# Interface edits in an antibody Fv modelled against a bacterial response regulator

Target, a response regulator sequence from an Oceanospirillaceae bacterium: MKRSVLIIDDDQFTVEAAREMLAPYYKLFFAIEAKTGLNIALRHKPDLILLDLKMPKLGGFEFIEAYRKAADDEMPFIVMSAHTSDEMKHRADELGVLYFIEKPLNATFLPLAIEAIFEGLDLQKQQGISSKQ

Starting Fv: VH: DVQLQESGPSLVKPSQTLSLTCSVTGDFIRLHLWSWIRKFPGNRLEYMGFVYVGDLTYYNPSLKSRISITRDTSKNQYYLDLNSVTTEDTATYYCANNNPEYWGQGTLVTVSA VL: DIVLTQSPATLSVTPGNSVSLSCRASQSVDIFLHWYQQKSHESPRLLIKYATTLQSGIPSRFSGSGSGTDFTLSINSVETEDFGMYFCQQDQSLPPTFGGGTKLEIK

Structure prediction before any mutation:
Amino acid sequence: MKRSVLIIDDDQFTVEAAREMLAPYYKLFFAIEAKTGLNIALRHKPDLILLDLKMPKLGGFEFIEAYRKAADDEMPFIVMSAHTSDEMKHRADELGVLYFIEKPLNATFLPLAIEAIFEGLDLQKQQGISSKQ
Amino acid sequence: DVQLQESGPSLVKPSQTLSLTCSVTGDFIRLHLWSWIRKFPGNRLEYMGFVYVGDLTYYNPSLKSRISITRDTSKNQYYLDLNSVTTEDTATYYCANNNPEYWGQGTLVTVSA
Amino acid sequence: DIVLTQSPATLSVTPGNSVSLSCRASQSVDIFLHWYQQKSHESPRLLIKYATTLQSGIPSRFSGSGSGTDFTLSINSVETEDFGMYFCQQDQSLPPTFGGGTKLEIK
Repeated sequence: MKRSVLIIDDDQFTVEAAREMLAPYYKLFFAIEAKTGLNIALRHKPDLILLDLKMPKLGGFEFIEAYRKAADDEMPFIVMSAHTSDEMKHRADELGVLYFIEKPLNATFLPLAIEAIFEGLDLQKQQGISSKQ
Repeated sequence: DVQLQESGPSLVKPSQTLSLTCSVTGDFIRLHLWSWIRKFPGNRLEYMGFVYVGDLTYYNPSLKSRISITRDTSKNQYYLDLNSVTTEDTATYYCANNNPEYWGQGTLVTVSA
Repeated sequence: DIVLTQSPATLSVTPGNSVSLSCRASQSVDIFLHWYQQKSHESPRLLIKYATTLQSGIPSRFSGSGSGTDFTLSINSVETEDFGMYFCQQDQSLPPTFGGGTKLEIK
């Protein structure tokens, strides 16, 4: 069974790039608005959420907080941004984000990151230890 | 700001293992890609490999099975081991993040009897 | 491996004049080409990311252009602090590779 990934980004070019890179390997859900993304995440419970940090109305970090208030699970998050700051990195670490991806998305590295994350999650389940990477 | 600092021996004998440490401040090893790059005499740069999320590694095929890159997220460090060195491994070794975006200061390692 | 060919190998310029440095890839690297400056006894410094994106703290006299296989780094009104080595680098394909460099020197 294919693992599922939800991509949330208000930039249509980024969404289409992610579709091209990931559709061969994963079942994909897409949202261009944070509220739509939250509804999809709660309803479909994807195996991983790939999440833009800078979106109108509700930014990516606020999305993670909103999801965790609404759900009682260990949803894995990877965040994306066109630029980074020390503050963003600290907040990503505090929220337990699994990885931080710089945009524009790279067709070589994005599938590698997602594959590595799923392998790490599978190893945690085998060991019976809940630990984030 | 992100700072990377290489440490290790400056002189290694042929057939030995070259071992280097990169210490990182101002960033979290866990959140990014971390690489080793070397510069040979004559200004040729070679991307050696990286350690990535979930401890996934990639090694340049030019190094065959001689290279190992590992990380310790609790120490915020990552490491290079290069086995069976020869004089042709004499180079300045850099640790670097991502693209690379930031580079360490570099450490010259000479391989000589 | 993707081969990056930089030309010219050496470029002599009088400060105040403008120059262009070329990087050609043996196959498309899309926009995943980056430019570095390396002065003597220093580590490389990222100037331009993704072919055209000027990095914070880099003077605006630097600019990058191109996509696919042909890329250019331009320096308008070269200053004495700009002399040194310039490298292009791609990370579209593994292994990431570097060009052979262009030495920018005073005429």

Numbering ran sequentially along each chain. Binder residues are marked HC (heavy chain) or LC (light chain); unmarked residues belong to the target. All structures and outcomes were model predictions, untested by experiment.

The site comprised a polar helix (Asp86 to Asp93), a strand (Tyr99 to Glu102), a loop and a largely hydrophobic helical face (Phe109 to Ile117). CDR-H1 met the polar helix and strand, CDR-H2 the hydrophobic face, and the LC the stretch from Glu102 to Phe109. Each candidate was compared with the baseline, the best design so far.

## HC p.Arg30Gln, p.Leu33Met and p.Tyr52Ala

These edits seemed to hurt predicted binding. In CDR-H1, HC Gln30 reduced a salt bridge with Asp93 to a hydrogen bond and lost the bonds to the Val97 and Gln133 backbones, while HC Met33 preserved leucine's contacts. In CDR-H2, HC Tyr52 had lain against Tyr99, Phe109, Leu112 and Ala113; alanine only grazed Tyr99. Either loss could have contributed.

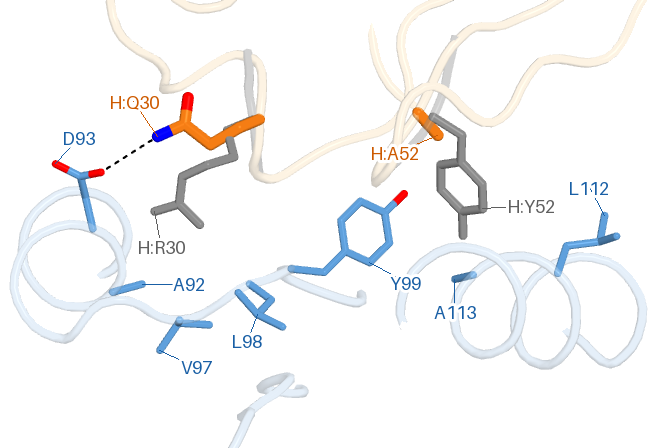
HC p.Arg30Gln and p.Tyr52Ala near Asp93, Tyr99 and Leu112, with old side chains gray, new ones orange and target residues blue. Throughout, dashed lines are the polar contacts of just the one model drawn; a bond that most other predictions lack is treated as absent in the text.

## HC p.Phe50Pro with LC p.Asp91Glu and p.Leu94Phe

Against the target, this candidate was predicted to perform far worse than the baseline. HC Pro50 (CDR-H2) and LC Glu91 (CDR-L3) both lost their packing against Phe109, although the latter kept its backbone bond to Asn106. LC Phe94 retained Phe109 but lost Thr108. Together, the edits probably dismantled the pocket around Phe109.

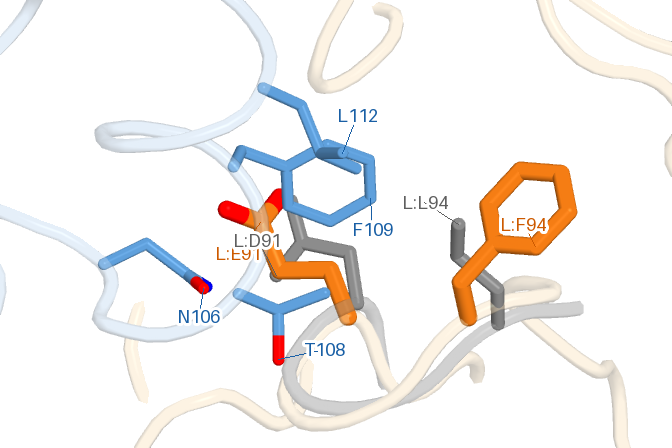
LC p.Leu94Phe and p.Asp91Glu with Asn106, Thr108 and Phe109.

## HC p.Phe50His

The modelled outcome for target engagement was a large loss. Histidine scarcely reached Phe109, and neighbouring HC Tyr52 lost its hold on Tyr99 and Phe109. A smaller, more polar ring apparently made a poor partner for Phe109.

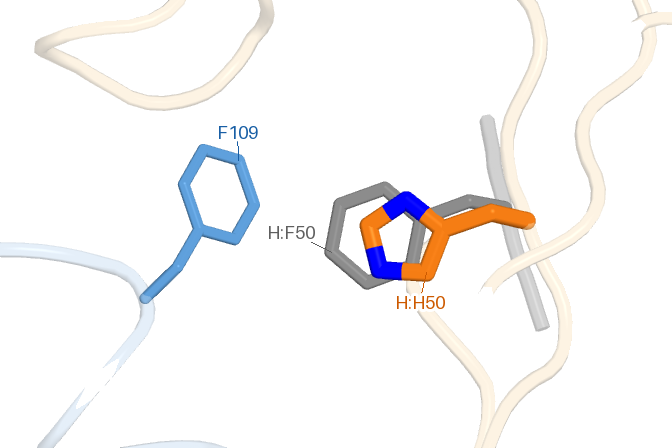
HC p.Phe50His beside Phe109.

## HC p.Arg30Trp

Compared with the baseline, this candidate showed a large loss of predicted affinity. Bulky, neutral tryptophan could not replace the salt bridge to Asp93 and made no stable target contact. The HC Asp27 salt bridge to Lys89 also disappeared, suggesting wider disturbance of CDR-H1.

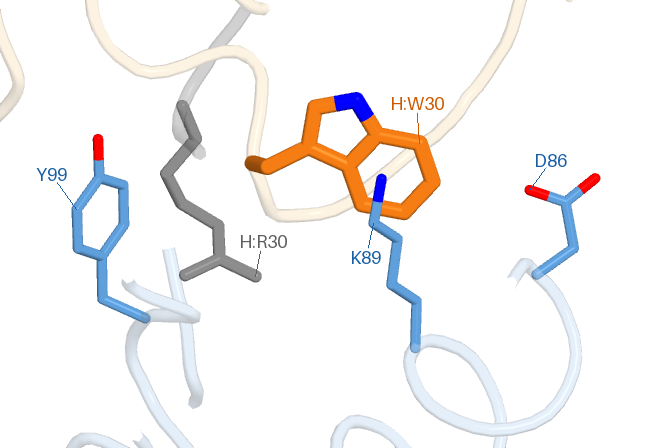
HC p.Arg30Trp with Asp86, Lys89 and Tyr99, the old binder overlaid on the new pose.

## HC p.Asp27Lys and p.Arg30His with LC p.Tyr50Trp

These edits appeared to leave computed affinity much lower. HC Lys27 still touched Lys89, but with a like charge instead of a salt bridge, and HC His30 only brushed Asp93. In CDR-L2, LC Trp50 added contact with Lys103 but lost the hydrogen bond to Glu102. Poorer charge pairing was a plausible cause, though no edit was isolated.

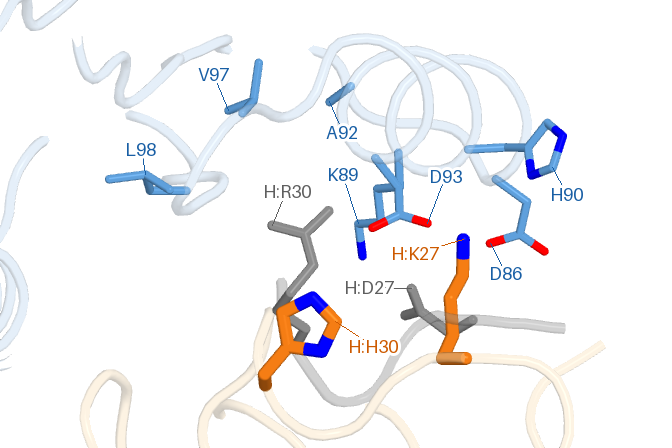
HC p.Arg30His and p.Asp27Lys near Lys89 and Asp93.

## HC p.Val53Thr

This CDR-H2 edit seemed to hurt predicted binding severely. Threonine kept Tyr99 and Ile117 but lost Ala113, and the backbone bond from HC Leu33 to Tyr99 vanished. Since the side chains are similar in size, the likely problem was a hydroxyl in a hydrophobic patch.

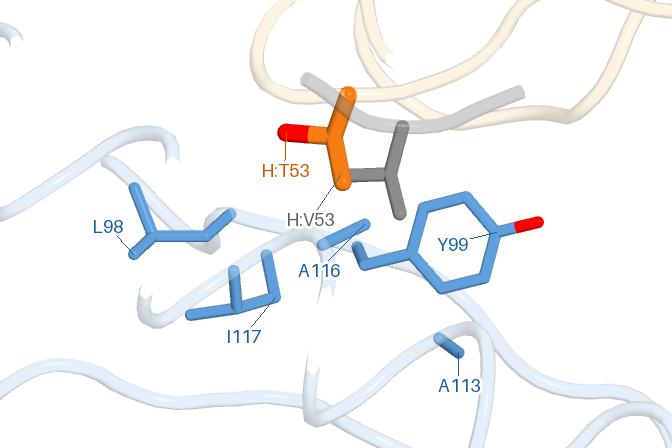
HC p.Val53Thr among Tyr99, Ala113 and Ile117.

## HC p.Leu33Met, p.Tyr52Ala and p.Asn99Asp

This candidate performed far worse than the baseline in the model. HC Met33 again preserved its contacts, and HC Ala52 again gave up most of tyrosine's. In CDR-H3, HC Asp99 replaced a marginal contact with a negative charge near Glu102, which lost its hydrogen bond to LC Tyr50. Repulsion may have compounded the lost packing.

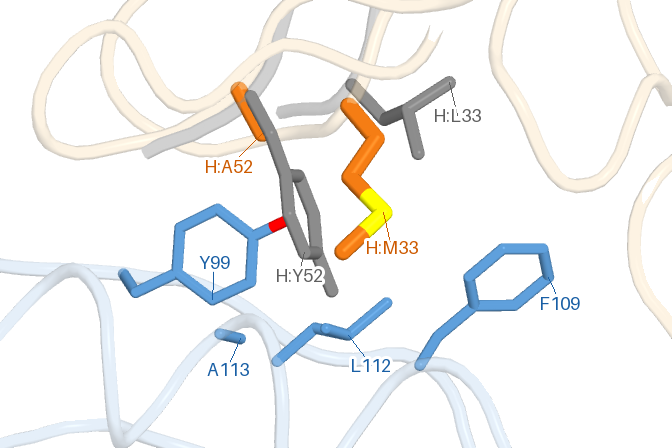
HC p.Tyr52Ala and p.Leu33Met with Tyr99, Phe109, Leu112 and Ala113.

## HC p.Gly26Arg

The predicted outcome of this CDR-H1 edit was a loss. Glycine had grazed Asp86, but arginine found no lasting partner. HC Asp27 lost packing against Lys89, while HC His32 gained a hydrogen bond to it. The contacts did not clearly explain the result.

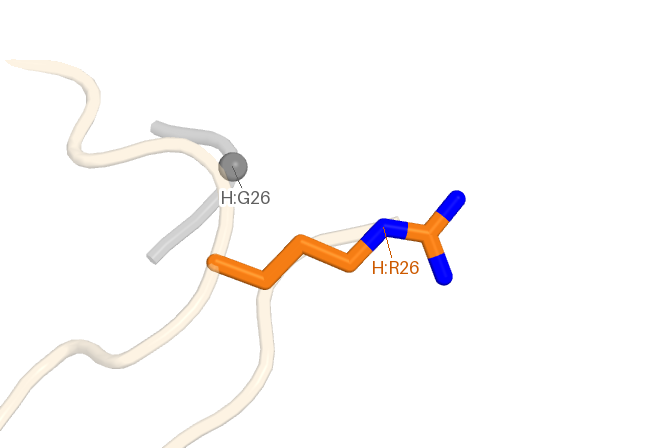
HC p.Gly26Arg, the old binder overlaid on the new pose, with no target residue close enough to draw.

## HC p.Tyr52Phe with LC p.Gln92Leu and p.Leu94Ser

Relative to the baseline, this candidate showed a large drop in expected affinity. Previously, HC Tyr52 had hydrogen-bonded to the Phe109 backbone, the LC Gln92 backbone had bonded to Thr108, and LC Leu94 had covered both residues. The edits removed a hydroxyl, an amide and hydrophobic bulk, respectively, but the new complex was too uncertain to interpret.

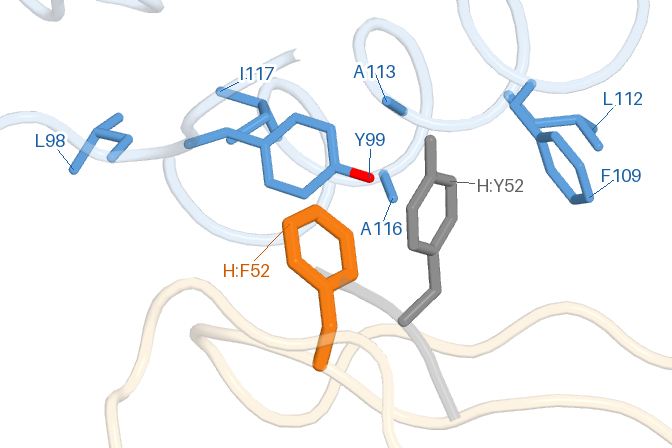
HC p.Tyr52Phe with Tyr99, Phe109, Leu112 and Ala113.

## HC p.Tyr52Pro

This edit appeared to leave predicted affinity much lower. Proline made no persistent target contact, HC Phe50 lost Phe109, and HC Val53 lost Ala113 and Ile117. Its short, rigid ring probably both removed packing and distorted CDR-H2.

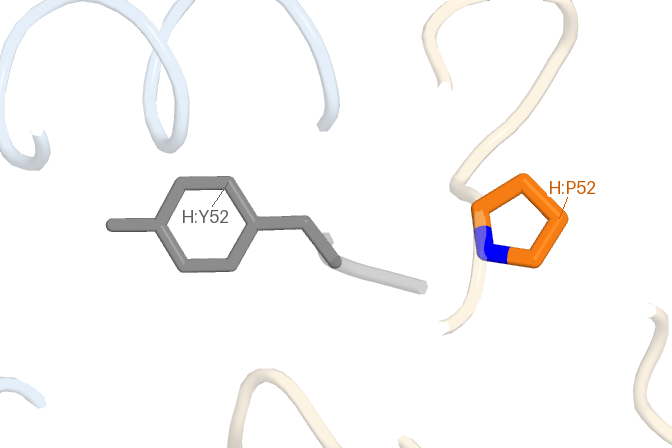
HC p.Tyr52Pro, the old binder overlaid on the new pose, with no target residue within drawing range.

## HC p.Leu31Tyr and p.Tyr52Val with LC p.Ile31Gln

These edits seemed to hurt modelled binding greatly. HC Tyr31 kept Tyr99 and gained a hydrogen bond to Asp93, but lost leucine's backbone pairing with Phe100. HC Val52 only skimmed Tyr99 and Ala116. LC Gln31 (CDR-L1) made fuller contact with Pro104, yet the gains apparently could not offset the losses.

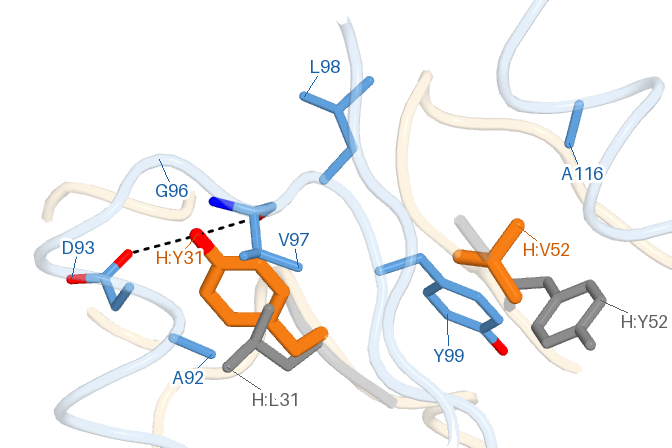
HC p.Leu31Tyr and p.Tyr52Val with Asp93, Tyr99 and Ala116.

## LC p.Phe32Asn

Against the target, this candidate was predicted to perform worse than the baseline. The CDR-L1 phenylalanine had rested against Pro104 and Asn106, whereas asparagine only grazed Asn106. Nearby hydrogen bonds rearranged but seemingly did not compensate for the missing ring.

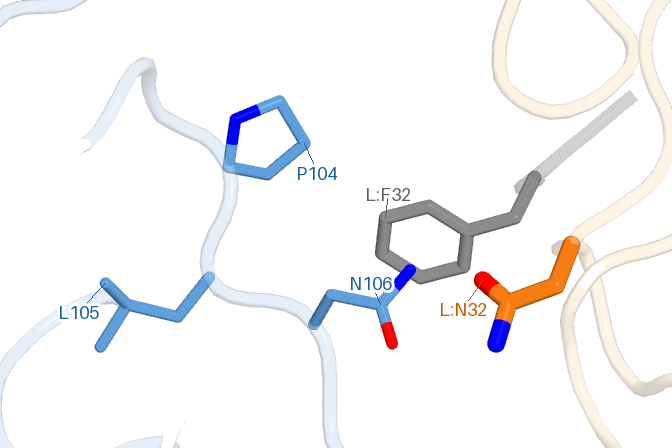
LC p.Phe32Asn beside Pro104 and Asn106.

## HC p.Leu33Gln, p.Tyr52Ile and p.Leu56Lys

The computed outcome for target engagement was an improvement, and all three edits entered the baseline. HC Gln33 preserved leucine's contacts. HC Ile52 lost Phe109 and Ala113 but packed against Tyr99 and Leu112, which alanine, proline and valine had not managed. In CDR-H2, HC Lys56 kept Ala116 and added a salt bridge to Glu119. Adequate hydrophobic bulk plus a new charge pair may have explained the gain, but no edit could be credited alone.

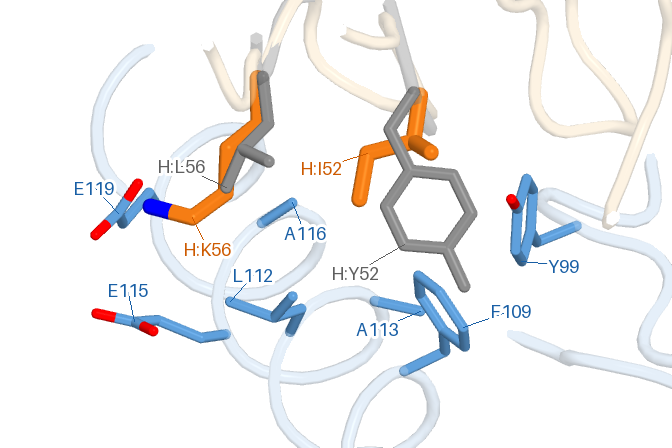
HC p.Tyr52Ile and p.Leu56Lys with Tyr99, Leu112, Ala116 and Glu119.

## HC p.Glu101Ser

Compared with the new baseline, this candidate showed essentially no change in predicted affinity and was not retained. Serine removed a CDR-H3 negative charge near Glu102 and left only slight contact, suggesting that this repulsion had cost little.

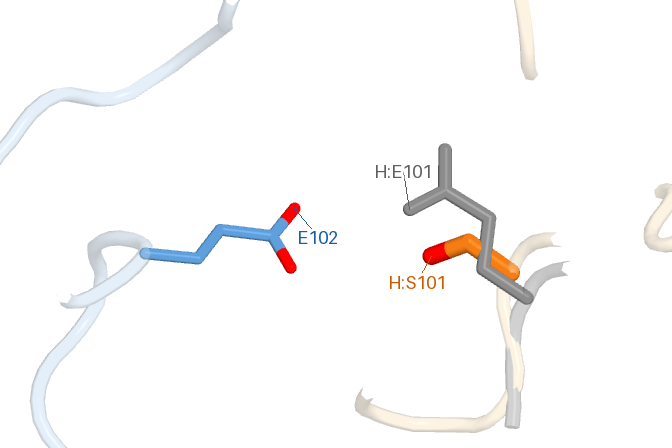
HC p.Glu101Ser near Glu102.

## HC p.His32Ser

This CDR-H1 edit appeared to leave predicted affinity higher and was carried forward. Serine traded histidine's packing against Phe100 for a hydrogen bond to Lys89. HC Leu31 gained contact with Asp93 and LC Tyr50 regained its bond to Glu102, although HC Gln33 lost its backbone bond to Tyr99. The smaller side chain may have let the loop settle better.

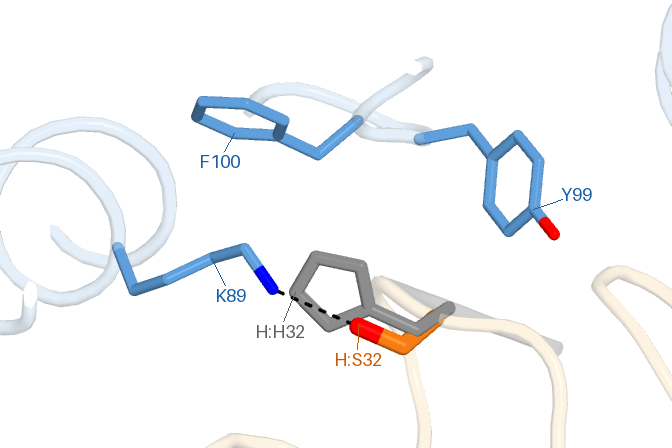
HC p.His32Ser with Lys89, Tyr99 and Phe100.

## Final design and target preferences

The best design carried HC p.His32Ser, p.Leu33Gln, p.Tyr52Ile and p.Leu56Lys. It was predicted to bind far better than the starting Fv, with a confidently modelled interface.

Final sequence: VH: DVQLQESGPSLVKPSQTLSLTCSVTGDFIRLSQWSWIRKFPGNRLEYMGFVIVGDKTYYNPSLKSRISITRDTSKNQYYLDLNSVTTEDTATYYCANNNPEYWGQGTLVTVSA VL: DIVLTQSPATLSVTPGNSVSLSCRASQSVDIFLHWYQQKSHESPRLLIKYATTLQSGIPSRFSGSGSGTDFTLSINSVETEDFGMYFCQQDQSLPPTFGGGTKLEIK

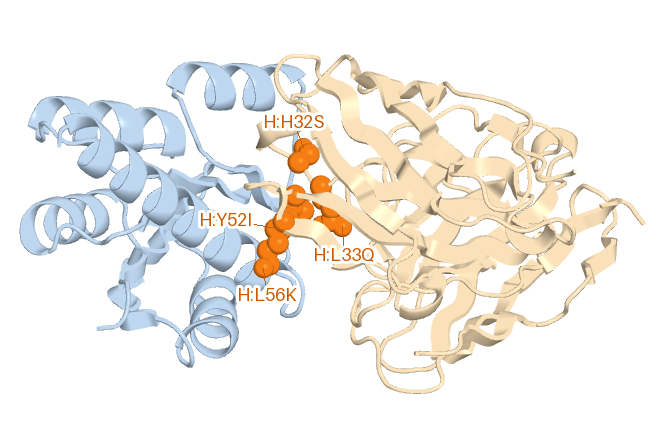
The final complex, with the target pale blue, the binder pale orange and the changed side chains as orange spheres.

The predictions favored complementary charges around a hydrophobic centre. On the polar helix, HC Asp27 and HC Ser32 engaged Lys89, and HC Arg30 paired with Asp93. HC Lys56 reached an acidic residue on the other helix, Glu115 in the final model.

At the centre, the models favored HC Phe50 against Phe109, a substantial hydrophobic residue at HC 52 against Tyr99 and Leu112, and nonpolar HC Val53 near Ile117. HC Leu31 maintained backbone pairing with Phe100, and aromatic LC Phe32 covered Pro104.

The predictions disfavored replacing HC Arg30, shortening HC 52 or LC 32, and putting polar residues or proline into the hydrophobic CDR-H2 contacts. Reversing the charge at HC 27 or adding an acid at HC 99 was also suspect, although both occurred only alongside other edits.